# Editing a nanobody against a polymerase beta nucleotidyltransferase domain

The target was a polymerase beta nucleotidyltransferase domain-containing protein from Halobacteroidaceae.

Target sequence: MNLNIYNEKIKDICEKEGIELMGVFGSVARGEEKDNSDIDIIIKYKKSDKSLFDLIRLENELTKLFGRKVDLLTDNSISPYIIDNVEKDLKLLYS

Starting nanobody, numbered sequentially along the chain: DVQLVESGGGLVQPGGSLRLSCAASESIVSEHVMAWYRQGPGEQRELVAVIFPSGITFYADSVKGRFTISRDNAKNMVYLLMSNLRPEDTAVYYCNRVNGGPWGQGTQVTVSS

All structures and binding changes were computed rather than measured, and reflect predictions of each variant's interface.

## CDR2 and its neighbour CDR1

Step 1 introduced F52S and P53V, which greatly weakened the predicted interaction with the target. The binder's F52 had packed against target residues L21, D75 and L90, and its P53 against K44. The variant could not be placed with confidence. Serine offers little nonpolar surface and valine lacks proline's rigidity, so poorer packing or a looser loop may have been responsible.

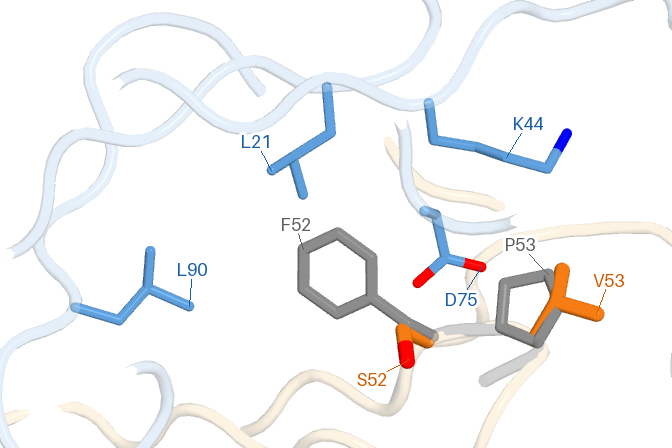
F52S and P53V on the earlier pose near target L21, K44, D75 and L90, with old side chains gray, new ones orange and target residues blue. Only one of the repeated predictions is pictured each time, with dashes for its possible hydrogen bonds; the text follows the consensus of the predictions, so the two can differ.

In step 2, with F52E and P53K, the predicted interaction suffered badly, and no reliable pose emerged. In the original arrangement, glutamate would have sat near the target's acidic D75 and lysine near its basic K44. Like charges may have repelled at either position. The starting design remained the running best.

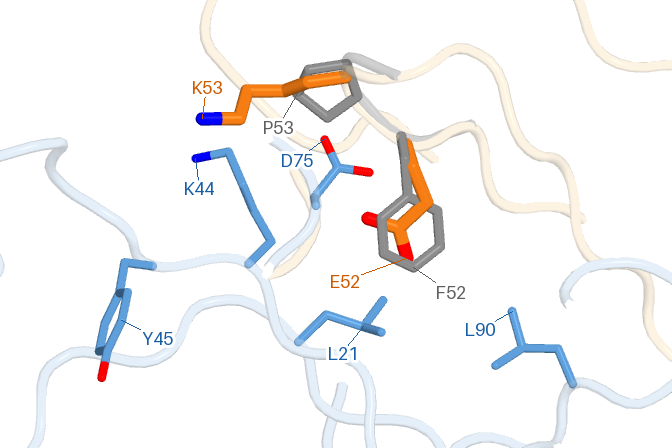
F52E and P53K on the earlier pose, with target L21, K44, D75 and L90.

The variant in step 3, S54P with F58L, fell far short of the running best in predicted binding. The binder's S54 had hydrogen-bonded to the target's D75 through both backbone and side chain, while F58 lay against the target's L90 and L92. Proline has neither a hydroxyl nor a backbone NH, and leucine is smaller than phenylalanine. Either could have mattered, but the new pose was too uncertain to interpret.

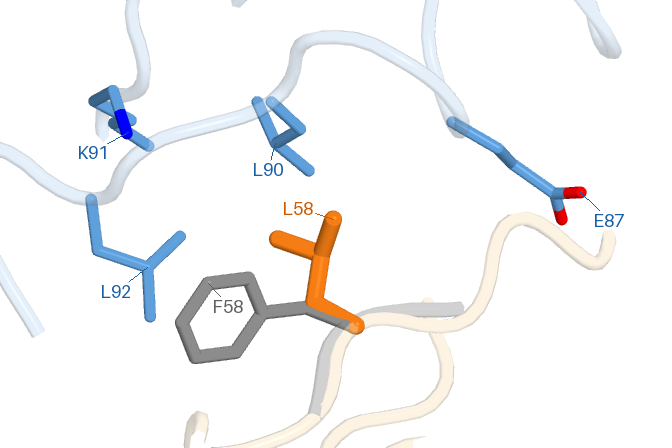
F58L on the earlier pose, beside target E87, L90, K91 and L92.

Step 4 combined E31H in CDR1 with T57S in CDR2, and the computed outcome was strongly negative for binding. H31 kept the backbone hydrogen bond to the target's K44. S57 kept the backbone bond to the target's E87 but lost threonine's side-chain bond.

Elsewhere, the binder's S54 exchanged its hydrogen bonds to D75 for simple packing, I56 lost the target's V86, and F52 gained the target's I42. This suggested that CDR2 had shifted at the expense of its polar contacts, though neither edit could be singled out.

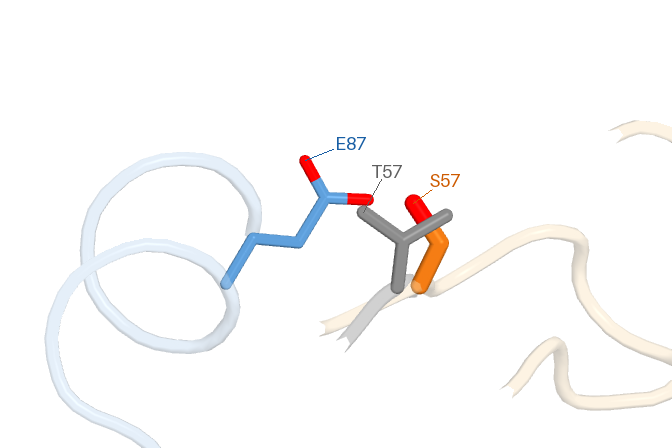
T57S beside target E87.

In step 5, F58N alone appeared highly unfavorable to predicted binding, and it left no dependable pose. A small polar amide had replaced the ring that covered the target's L90 and L92. The likely inference was that these leucines needed a broad hydrophobic partner.

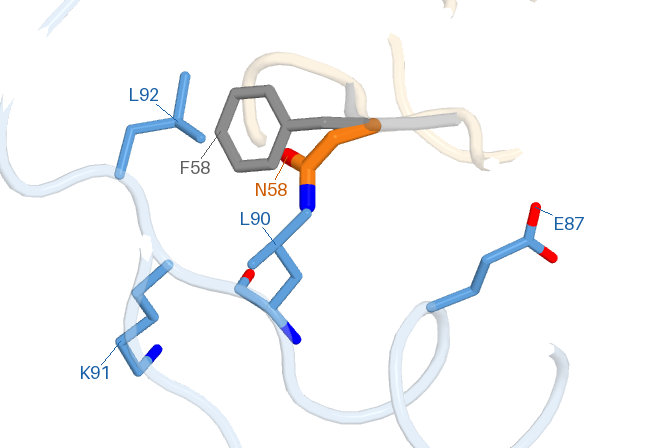
F58N on the earlier pose, near target E87, L90, K91 and L92.

As for G55L with F58N in step 6, the binder was predicted to bind much worse, and its placement was uncertain. Its G55 had only grazed the target's E87. Leucine might strain a turn built around glycine, but F58N was damaging enough alone that little could be learned about position 55. The starting design was still the running best.

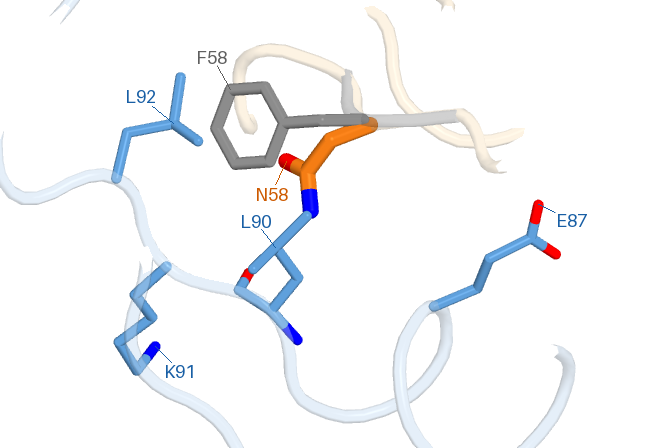
F58N from the paired edit on the earlier pose, with target E87, L90, K91 and L92.

## CDR3 and the target's C-terminus

Step 7 paired F52T with N99I, sharply weakening the predicted interaction. In CDR3, the binder's N99 had hydrogen-bonded to the backbone of the target's E20 and rested against Y94. Isoleucine's side chain cannot make that bond, and threonine at 52 offered less surface to the target's L21 and L90. Without a credible pose, the two effects could not be separated.

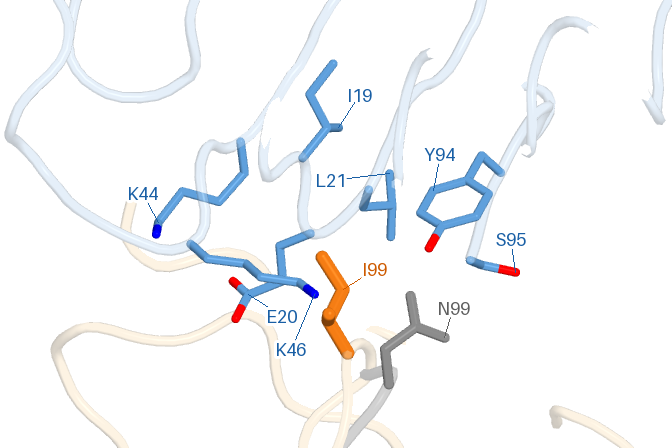
N99I on the earlier pose, near target E20, K46, Y94 and S95.

With N99K alone in step 8, the predicted interaction benefited. The binder's K99 gave up the bond to the target's E20 but stayed against Y94, and it added packing and a backbone hydrogen bond at the target's S95. The binder's V98 lost contact with the target's L21.

Lysine seemed to suit this edge because its long hydrocarbon stem can lie along a tyrosine while its amine reaches a polar partner. N99K was carried forward in the new running best.

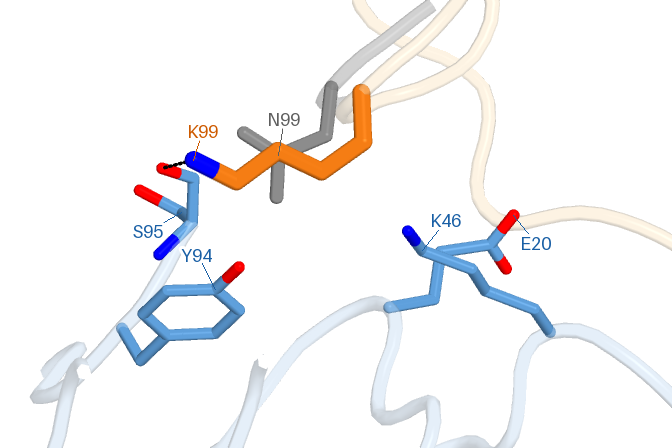
N99K with target E20, K46, Y94 and S95.

## Packing and polar contacts along CDR2

In step 9, the F52L and I56E variant greatly underperformed the running best in predicted binding and had no well-defined pose. In the running best, the binder's I56 packed against the target's I83, V86 and E87. Glutamate would put a negative charge against two hydrophobic residues and beside another acid. That was a plausible cause, although position 52 had changed too.

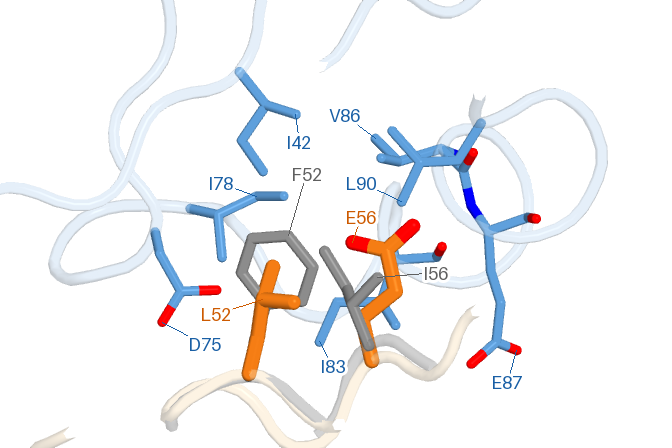
I56E and F52L on the earlier pose, among target D75, I83, V86, E87 and L90.

Step 10 tested F58L alone, with a computed result that was heavily negative for binding. The nanobody adopted a different pose, in which L58 met the target's I78 instead of L90 and L92. Taken with F58N, this suggested that hydrophobicity alone was insufficient, and that the size or flat shape of the ring helped hold the original orientation.

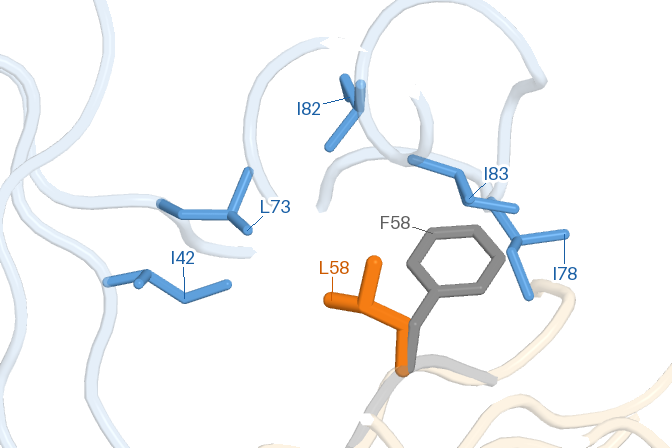
F58L with the old binder laid onto the new pose, near target I42, L73, I78, I82 and I83.

F52I and S54G, placed in the running best in step 11, seemed very unfavorable to predicted binding. No trustworthy pose was found. Glycine removed the hydroxyl that had bonded to the target's D75 and may have loosened the loop. Isoleucine kept position 52 hydrophobic, but its branch near the backbone may have fitted poorly beside the target's L21.

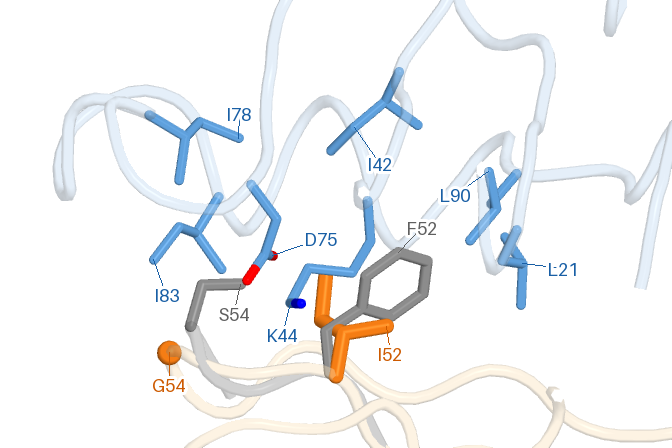
F52I and S54G on the earlier pose, with target L21, I42, D75 and L90.

As for F52L with S54P in step 12, the binder ended up far worse in predicted binding, with its position on the target unresolved. As in step 3, proline could not reproduce serine's two hydrogen bonds to the target's D75. Both proline variants carried a second edit, so this explanation remained tentative, and the N99K design stayed the running best.

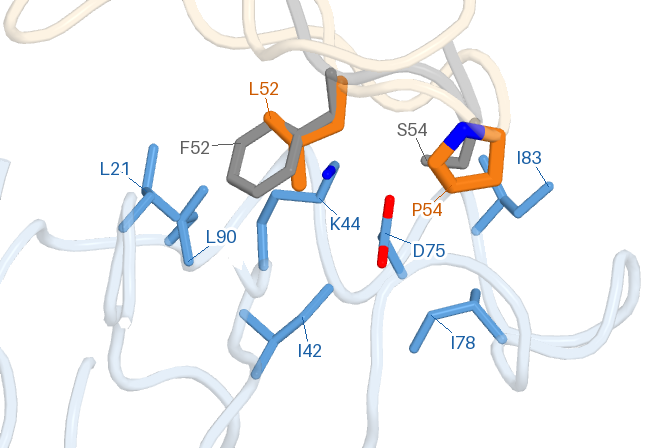
F52L and S54P near target L21, I42, D75 and L90.

Step 13 brought together F52L and T57R, which strengthened the predicted interaction. The binder's L52 still packed against the target's L21 and D75, though it no longer reached L90. R57 kept the backbone hydrogen bond to the target's E87, packed against that residue, and replaced threonine's side-chain bond with a salt bridge.

Charge pairing was a plausible source of the gain, but the step did not isolate it. Leucine was evidently acceptable at 52 in this setting, which shifted suspicion in steps 9 and 12 toward I56E and S54P. Both F52L and T57R joined N99K in the running best.

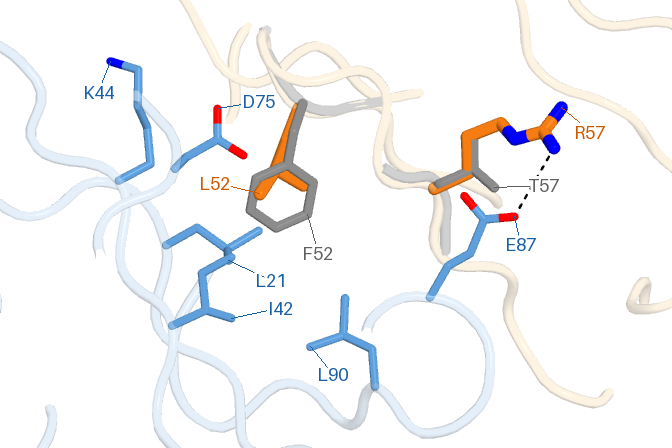
F52L and T57R with target L21, D75, E87 and L90.

## CDR1 and the polar positions of CDR2

In step 14, with V33L, the predicted interaction suffered severely. The binder's L33 packed against the same target residues as valine had, E20, L21 and K44, but lost the backbone hydrogen bond to E20. Two neighbouring bonds also disappeared, from the binder's E31 to K44 and from its H32 to E20. The extra bulk probably displaced CDR1 enough to break them, so valine stayed.

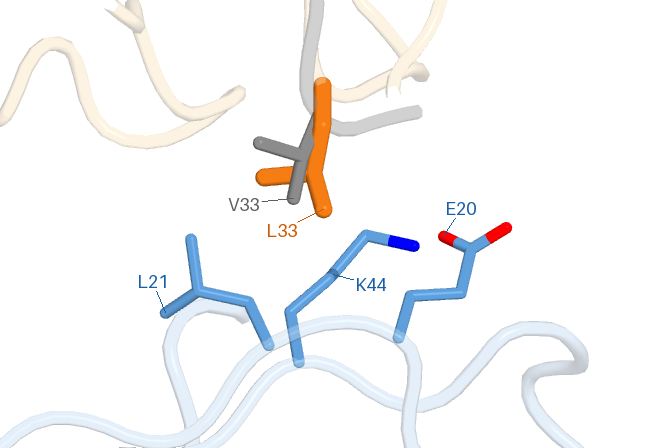
V33L beside target E20, L21 and K44.

The R57N variant of step 15 underperformed the running best in predicted binding. N57 hydrogen-bonded to the target's E87 through backbone and side chain, but the salt bridge and packing were gone. This single edit supported the inference that a long, positive side chain suited E87 better than a short, neutral one, and arginine was retained.

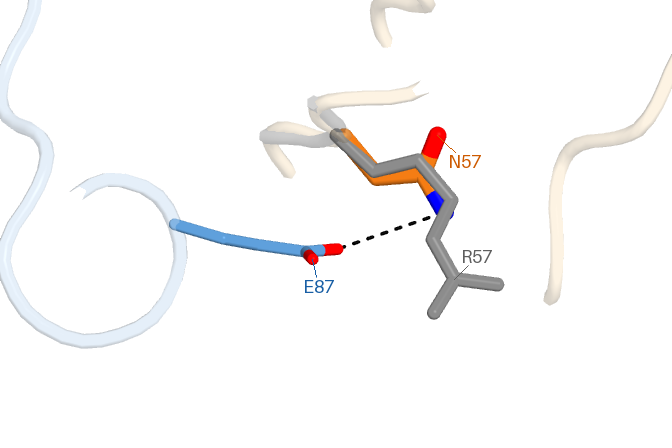
R57N next to target E87.

Step 16 combined V33I with S54N, and the computed outcome was markedly negative for binding, with no convincing pose. Isoleucine, like leucine, added a carbon where the binder's V33 had fitted against the target's E20, L21 and K44. Asparagine can hydrogen-bond, but may not have matched serine's geometry at the target's D75. Either edit could have caused the loss.

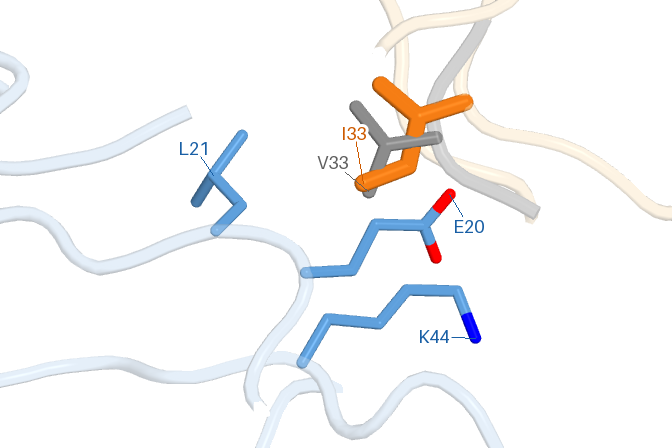
V33I near target E20, L21 and K44.

## The assembled interface

The best design overall came from step 13 and carried F52L, T57R and N99K. It was predicted to bind better than the starting nanobody, with a confidently modelled interface.

Final sequence: DVQLVESGGGLVQPGGSLRLSCAASESIVSEHVMAWYRQGPGEQRELVAVILPSGIRFYADSVKGRFTISRDNAKNMVYLLMSNLRPEDTAVYYCNRVKGGPWGQGTQVTVSS

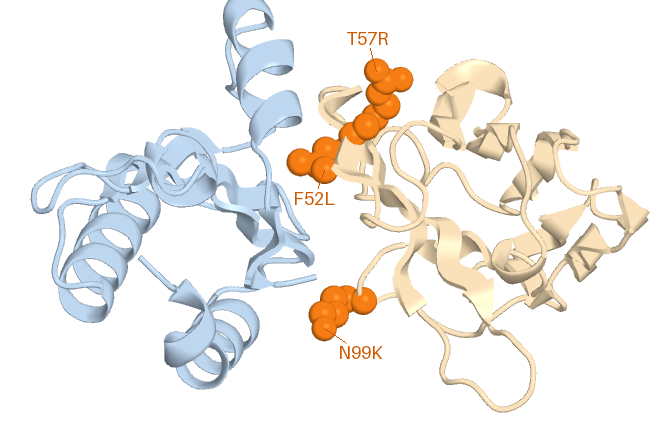
The final complex, with the target pale blue, the binder pale orange and side chains that differ from the start shown as orange spheres.

## What this target wants from a binder

The predictions favored a CDR2 that combined hydrophobic packing with bonds to the target's acidic residues. The clearest preferences were phenylalanine at binder position 58, over the target's L90 and L92, and arginine at 57, paired with E87. Position 52 accepted phenylalanine or, alongside R57, leucine against the target's L21 and D75. Evidence from paired edits also favored keeping the binder's P53 against K44, S54 bonded to D75, and I56 against I83 and V86.

In CDR1, the predictions favored a compact valine at 33, which preserved the loop's hydrogen bonds to the target's E20 and K44. In CDR3, they favored lysine at 99, reaching along the target's Y94 to S95.

They argued against replacing the ring at 58 with leucine or asparagine, enlarging 33, or trading arginine at 57 for a short, neutral residue. Less directly, they disfavored polar residues at 52, an acid at 56, and the loss of serine at 54.